# Reading a minibinder interface on 6-carboxy-5,6,7,8-tetrahydropterin synthase

The target is 6-carboxy-5,6,7,8-tetrahydropterin synthase from Maricaulaceae: MMLISAQVNIEAAHFTPFGADDDARRQIHGHSYLVRAWVAAEPGVEDLDRLRDDLTTVAQPLDHALLNEVEGLAGPSMEAIADFVAQRLAPLWPGLRKVSVARPTLGYEVIRELV

The starting design is an 88-residue minibinder: GVSVVDRIRYFLPGMGPARDSFMNRVDENPPKSPEQERRWRKAFIDLIIAREGFREGEIDEAEFRRRLRRIRREAPDFPRFILEELSQ

Computed backbone of the complex, before any changes:
């Protein structure tokens, strides 16, 4: 089995909710995220350009967006971004094996594996 | 939904009279059309991304300045006083 992969950078903003009852302020933050996808491919049928193009397309609603307002995004989290991308990429790529979302400057990474 | 003016209000933590004065000025200068609202919303989002990216070291000062110039070019009607306040 061969895995092919592609990645795209997105940048987005989001509100963070406050925990205290009297905390009426929200803060908006902005981050760069590295989104990657891995797909099981048969020998001689890989199409790396198509995978990157499809990944870019499915991630486009998140890029330069306020994540709290993106339709279909469960919340402004790395896990939600991974789920959002996986849900939209899987119909296009039945062999999709995993999606990751990373904050490279912090070294954080969330990986969504598909069954 | 939530207007760009409301997003600016939520972004600024309490700063007493200076914050109140700034927000009064923002409230007096709302976008005049749905297109202007969308353009200013994009400018605000791009500004926050650029500022936080600079503060976190994801972009350097030269790139930050390039992004500010791009925002000004793409949304020339975005109020300068808002851009200046939020870019600090």
């Amino acid at each position: 089995m061969m895995l092919i992969s592609a990645q795209v950078n997105i940048e987005a903003a989001h509100f963070t909710p406050f925990g205290a009852d009297d905390d009426a302020r929200r803060q908006i933050h902005g981050h760069s995220y590295l989104v990657r996808a891995w797909v099981a491919a048969e020998p001689g049928v890989e199409d790396l350009d198509r995978l990157r193009d499809d990944l870019t397309t499915v991630a486009q609603p998140l890029d330069h967006a306020l994540l709290n307002e993106v339709e279909g995004l469960a919340g402004p989290s790395m896990e939600a971004i991974a789920d959002f991308v996986a849900q939209r990429l899987a119909p296009l790529w039945p062999g999709l094996r995993k999606v990751s979302v990373a904050r490279p400057t912090l070294g954080y990474e969330v990986i969504r594996e598909l069954v | 939904g939530v207007s760009v003016v409301d997003r600016i209000r939520y972004f600024l933590p309490g700063m007493g009279p200076a914050r109140d004065s700034f927000m009064n000025r923002v409230d007096e200068n709302p976008p005049k059309s749905p297109e202007q609202e969308r353009r200013w919303r994009k400018a605000f989002i791009d500004l926050i991304i650029a500022r936080e990216g600079f503060r976190e070291g994801e972009i350097d000062e030269a790139e930050f300045r390039r992004r500010l110039r791009r925002i000004r070019r793409e949304a020339p009607d975005f109020p300068r006083f808002i851009l200046e306040e939020l870019s600090q």

On the target, Phe15, Ile28 and Leu66 offer a largely nonpolar surface, with Glu69 nearby. The binder's helices 1 and 3 lie against it, and helix 3 continues past target Glu11, Ala12 and His64 toward a polar edge made of His31, Ser32, Arg103 and Thr105.

All structures and binding effects here come from computation, not measurement. Each variant is made from and compared with the parent sequence, meaning the best design up to that point.

## The target's polar edge

The first variant changes binder Gly14 to Glu and Glu56 to Asp. Computationally, it binds about as well as the parent sequence, which stays. Position 14 loses a faint contact with target Arg25. The shorter Asp56 gives up the hydrogen bond to target His31 but keeps the salt bridge with Arg103, suggesting that this hydrogen bond is dispensable.

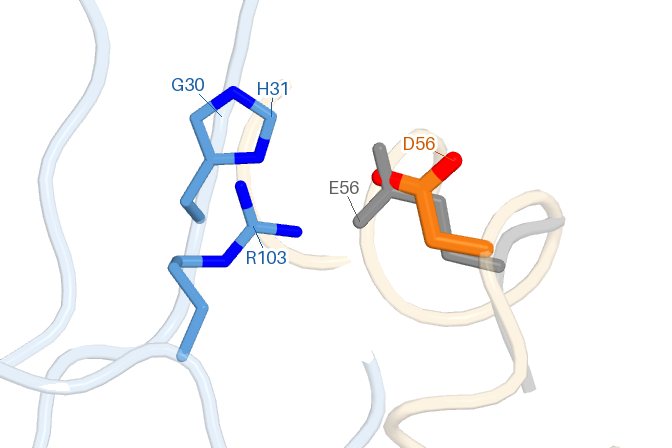
Binder Glu56 (gray) to Asp (orange), with target Gly30, His31 and Arg103 in blue. In every panel, a dashed line is a polar contact in that particular model; the text follows the consensus of the predictions, so the two can differ.

Changing Glu58 to Asp is predicted to be a wash, and is set aside. Asp58 still hydrogen-bonds to target Ser32 and Thr105, but loses the close packing against them, the bond to the Ser32 backbone and the salt bridge with Arg103. The longer reach of Glu seems to add little here.

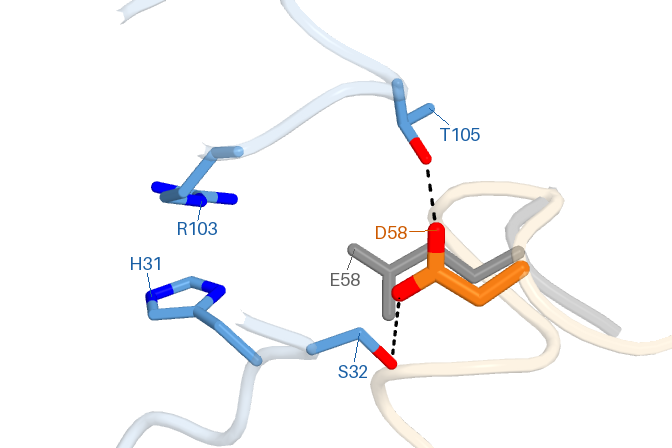
Binder Glu58 to Asp, beside target His31, Ser32, Arg103 and Thr105.

## Helix 3 and its neighbors

The variant with Ile45 to Phe and Glu56 to Thr has lower modelled affinity and is dropped. In the parent sequence, Ile45 rests against target His64, Ala65 and Leu66, while Glu56 pairs with Arg103. The variant cannot be placed reliably on the target, so crowding by the ring and loss of the charge are only possible explanations.

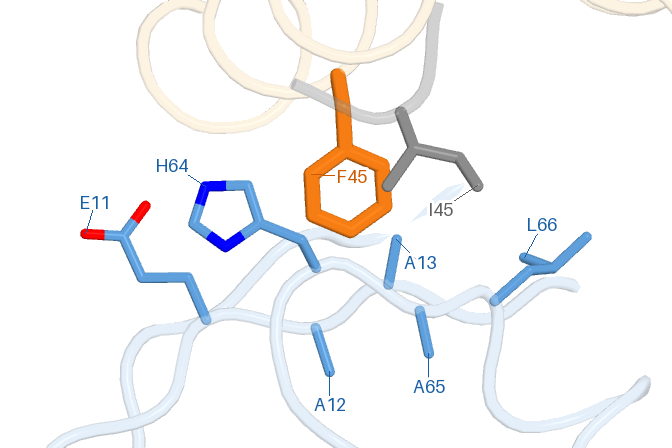
Binder Ile45 to Phe, with target residues including His64, Ala65 and Leu66.

After Arg19 to Ile and Glu56 to Ser, predicted binding is weaker, and the parent sequence stays. Removing Arg19 should relieve repulsion from target Arg25, but Ser56 cannot form a salt bridge with Arg103. The lost acid is a plausible cause, although the modelled complex is too uncertain to show it.

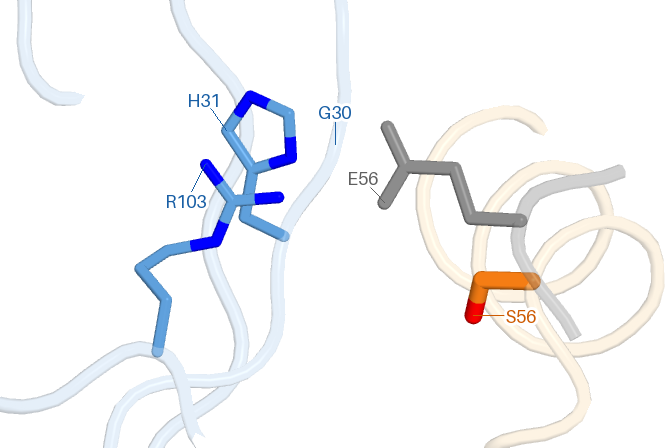
Binder Glu56 to Ser, near target Gly30, His31 and Arg103.

Next come Glu52 to Gly and Gly53 to Val, and the computed outcome is positive for binding. Glu52 lies against target His29 and Gly30, whereas Gly52 only grazes Gly30. Val53 reaches target His31 from a position that had no steady contact. Binder Pro13 also meets target Gln27, while Glu58 loses its links to Arg103 and the Ser32 backbone. Nonpolar contact with the histidine may outweigh the losses, but neither change is tested alone. Both carry forward.

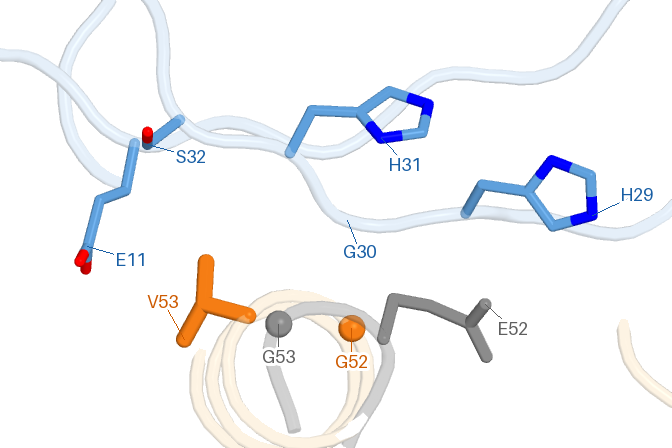
Binder Glu52 to Gly and Gly53 to Val, along target His29, Gly30, His31 and Ser32.

With Glu56 to Gln and Arg67 to Glu, the binder is computed to bind less well than the new parent sequence. Gln56 hydrogen-bonds to target His31, Arg103 and the Gly30 backbone, but carries no charge. Glu67 replaces the salt bridge to target Glu11 with a glancing contact at His64. Hydrogen bonds apparently fail to make up for the lost charge pairs, and neither change is kept.

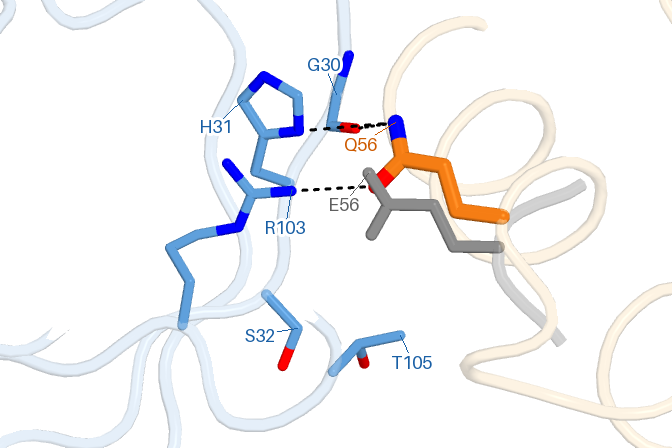
Binder Glu56 to Gln, with target Gly30, His31 and Arg103.

Glu56 to Leu with Arg67 to Leu brings a large predicted impairment and is discarded. No dependable binding arrangement emerges. Leucine cannot reproduce the salt bridges to target Arg103 and Glu11, so the result fits a need for charge at one or both positions.

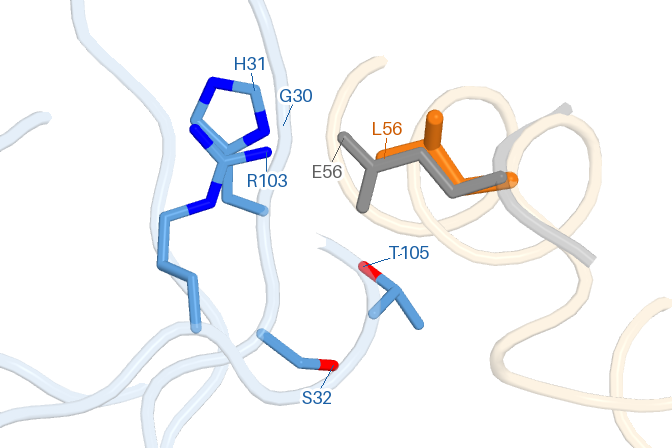
Binder Glu56 to Leu, near target His31, Ser32, Arg103 and Thr105.

## Helix 1 and the middle of helix 3

Changing Phe11 to Ala and Arg41 to Lys raises modelled affinity, and both join the parent sequence. Position 11 loses a backbone hydrogen bond to target Gln27 and now only brushes Gln27 and Ile28, while position 41 loses its slight contact with Glu69. Elsewhere, binder Tyr10 pairs backbone to backbone with target Ile28, the Val2 backbone bonds to target Glu69, and Ile45 meets target His64. The changes together may let helix 1 settle more favorably.

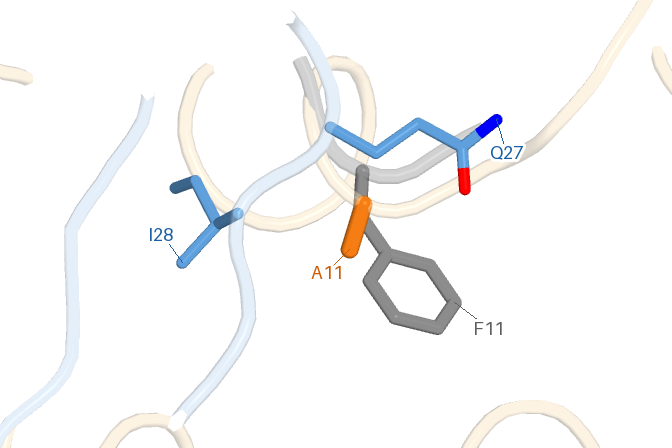
Binder Phe11 to Ala, beside target Gln27 and Ile28.

After Ile49 to Asn and Val53 to Asn, binding is expected to be much weaker, so the parent sequence stands. Ile49 sits against target Glu11, Ala12 and His64, but Asn49 keeps only Glu11. Asn53 trades packing against target His31 and Ser32 for hydrogen bonds to Glu11 and Ser32. Burying amides means stripping away their water, a cost these bonds may not repay.

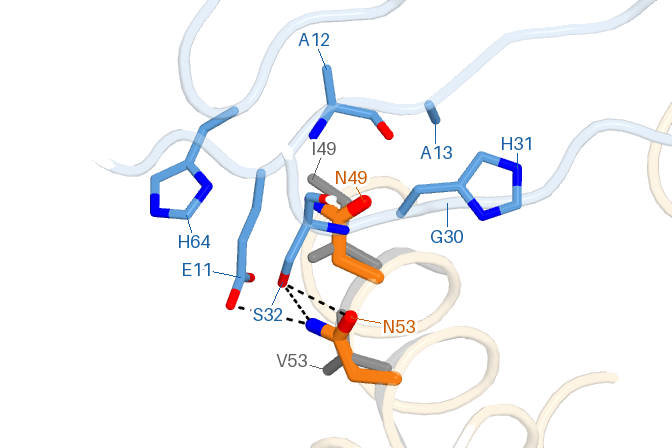
Binder Ile49 to Asn and Val53 to Asn, with target Glu11, Ala12, His31, Ser32 and His64.

For Ile49 to Tyr alone, the computed outcome is strongly negative, and Ile stays. The binder has no well-defined placement on the target. A large ring with a polar tip probably fits poorly in the space between target Glu11, Ala12 and His64.

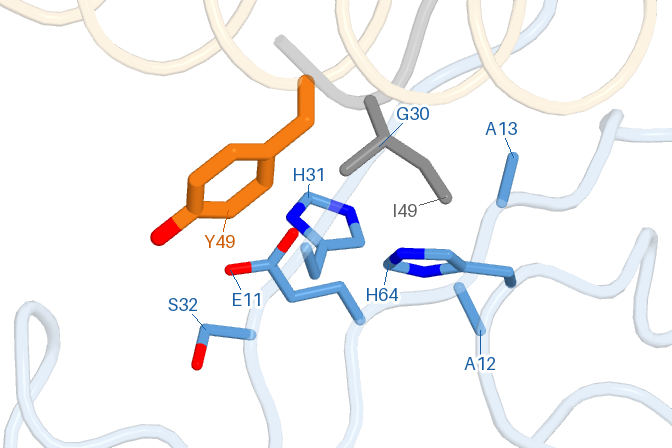
Binder Ile49 to Tyr, among target Glu11, Ala12, Ala13 and His64.

The binder carrying Arg7 to Ile and Ile49 to Thr is computed to bind less well and is dropped. Ile7 loses the salt bridge to target Glu69 and only skims Ile28 and Leu66. Thr49 keeps target Glu11 and Ala12 and adds Ala13, but lets go of His64. Looser packing at either position could be responsible, despite a new salt bridge from binder Lys41 to Glu69.

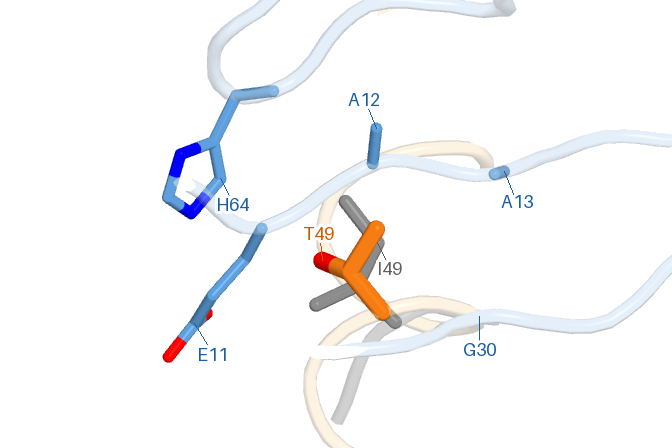
Binder Ile49 to Thr, with target Glu11, Ala12, Ala13 and His64.

Pro17 to Glu with Gly52 to Asp is a predicted wash, and neither is kept. Position 17 has no lasting target contact either way. Asp52 lies against target His29 and Gly30 and bonds to the Gly30 backbone, while binder Val53 loses contact with Ser32. The gains and losses may cancel.

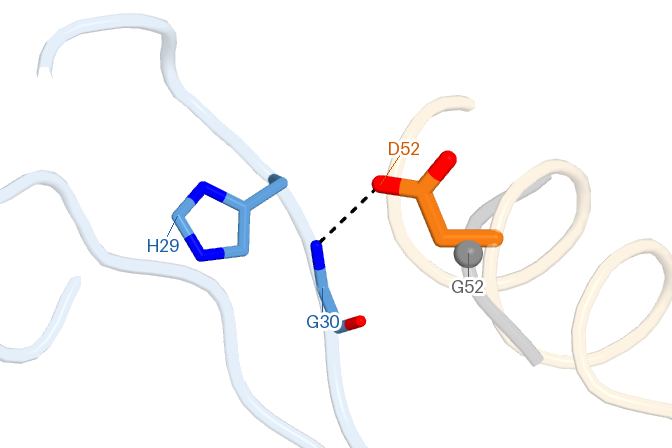
Binder Gly52 to Asp, beside target His29 and Gly30.

Changing Tyr10 to Leu and Ile48 to Asn reduces modelled affinity, so the parent sequence stays. Leu10 preserves the backbone pairing with target Ile28 and adds contact with Phe15. Asn48 still meets Ile28 but loses His29. A polar amide may be a poor partner for Ile28, though this variant does not separate the changes.

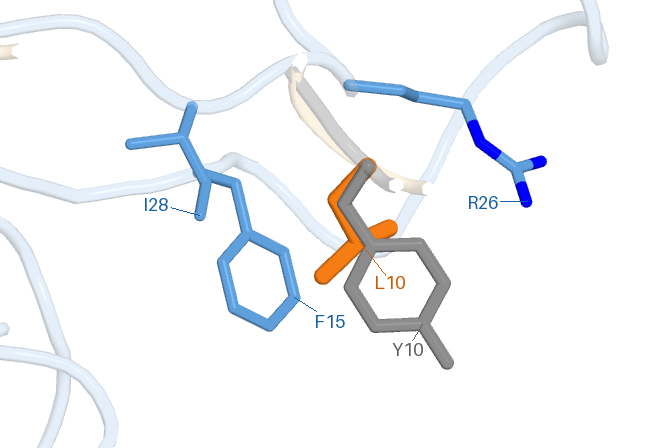
Binder Tyr10 to Leu, with target Phe15, Arg26 and Ile28.

## Around target His64, Leu66 and Phe15

After Leu12 to Asn and Asp46 to Asn, predicted binding is about the same, and neither carries forward. Position 12 loses a marginal contact with target Gln27, and position 46 remains at the fringe of His64. Both seem too peripheral for these changes to matter much.

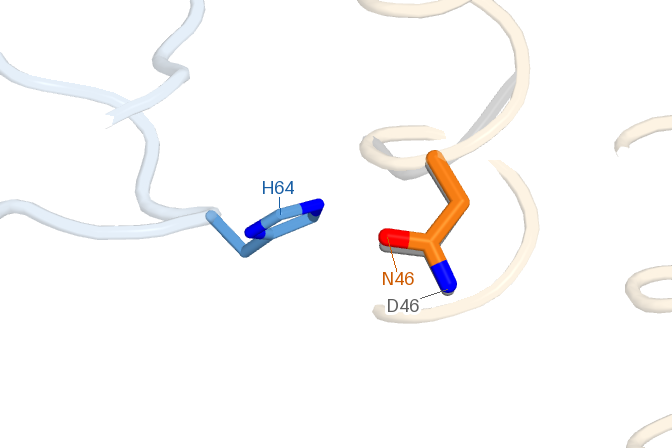
Binder Asp46 to Asn, near target His64.

For Ile45 to Tyr, the computed outcome is negative, and Ile stays. Tyr45 keeps target Leu66 and hydrogen-bonds to Glu69, but loses His64 and Ala65. Binder Tyr10 also loses its packing and backbone pairing with target Ile28. The ring may shift the binder, a reading consistent with the earlier Phe45 variant.

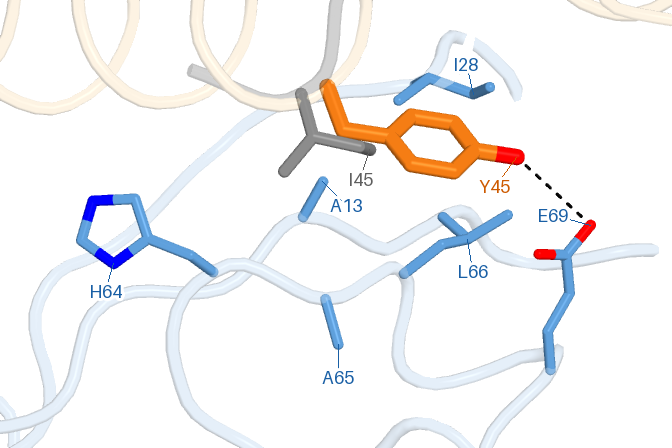
Binder Ile45 to Tyr, with target Ile28, His64, Ala65, Leu66 and Glu69.

Computationally, the binder with Tyr10 to Val binds comparably to the parent sequence, which is retained. Val10 lacks the backbone bond to target Ile28 but nestles against both Ile28 and Phe15. Nonpolar contact may compensate, and an aromatic ring appears optional here.

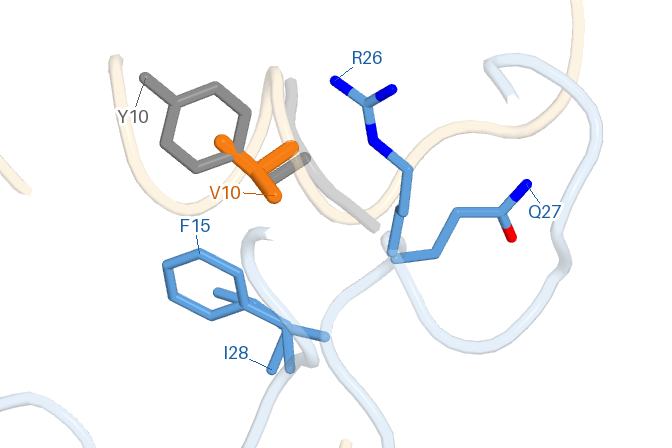
Binder Tyr10 to Val, beside target Phe15, Arg26, Gln27 and Ile28.

Asp46 to Ser with Glu58 to Asp is a predicted improvement, and both carry forward. Ser46 only grazes target His64, as Asp did. Asp58 keeps a hydrogen bond to target Thr105 but loses the packing there and the bond to Ser32. These contacts do not explain the gain. Glu58 to Asp alone was neutral, but in a different parent sequence, so Ser46 cannot simply take the credit.

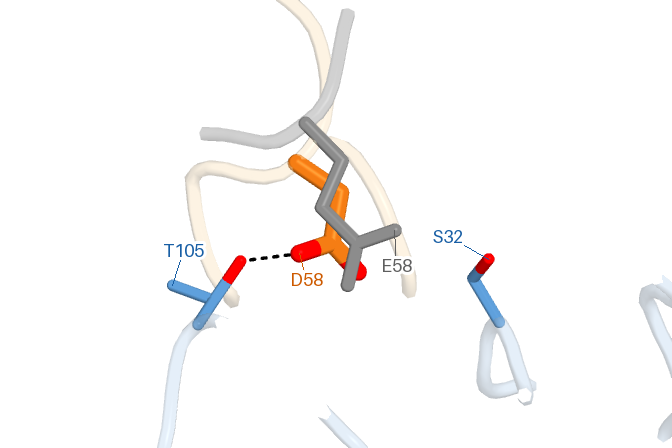
Binder Glu58 to Asp, with target Ser32 and Thr105.

Changing Arg7 to Leu enhances modelled affinity and is kept. Leu7 gives up target Ile28 and the Glu69 salt bridge, and fits against Phe15 and Leu66. Binder Val2 and Tyr10 also close in on Phe15, while Lys41 takes over the pairing with Glu69. A fuller nonpolar cluster is the likely benefit. Shape may matter too, since Ile7 made only light contact, though it came with another change.

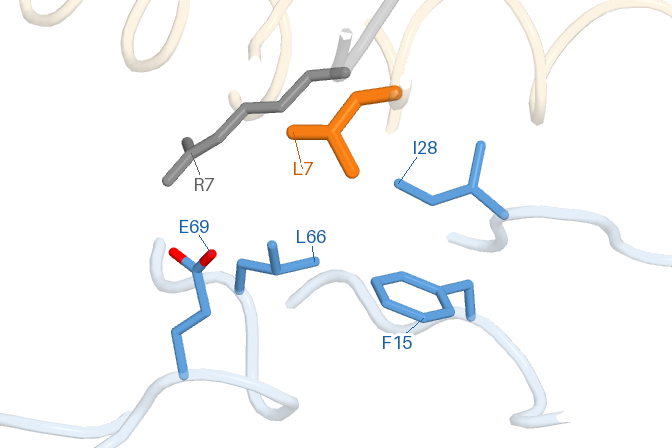
Binder Arg7 to Leu, among target Phe15, Ile28, Leu66 and Glu69.

## What this target wants from a binder

The best design of the series has this sequence: GVSVVDLIRYALPGMGPARDSFMNRVDENPPKSPEQERRWKKAFISLIIARGVFREGDIDEAEFRRRLRRIRREAPDFPRFILEELSQ

It carries Arg7 to Leu, Phe11 to Ala, Arg41 to Lys, Asp46 to Ser, Glu52 to Gly, Gly53 to Val and Glu58 to Asp. Its predicted binding is far better than that of the starting design, and its interface is modelled with confidence.

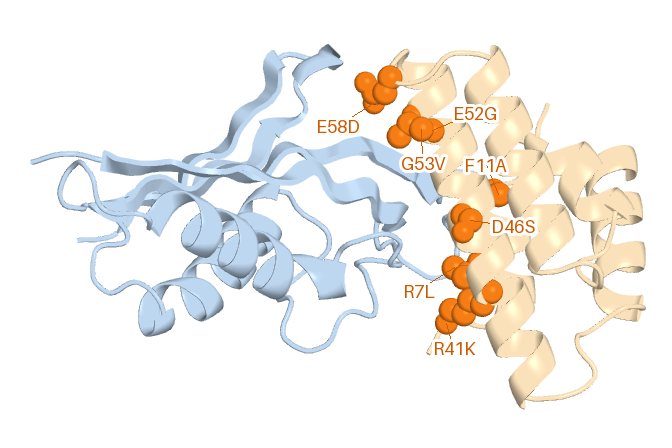
The final complex, with the target in pale blue, the binder in pale orange and side chains that differ from the start as orange spheres.

The predictions favor a compact, aliphatic face on helix 3: Ile45 against target Leu66, Ile48 against Ile28 and His29, Ile49 among Glu11, Ala12, Ala13 and His64, and Val53 against His31 and Ser32. On helix 1, they favor Leu7 and a hydrophobic residue at position 10 covering target Phe15, with Tyr and Val performing similarly.

Around that face, they favor complementary charges: an acid at binder position 56 for target Arg103, and Arg67 for target Glu11, although these were only varied alongside other changes. Binder Lys41 serves target Glu69, and position 58 accepts either acid beside target Thr105.

The variants predicted to bind worse suggest what to avoid: aromatic rings at binder positions 45 and 49, polar replacements at 48, 49 and 53, and loss of the charges at 56 and 67. Extra hydrogen bonds did not rescue variants that gave up this packing or charge pairing.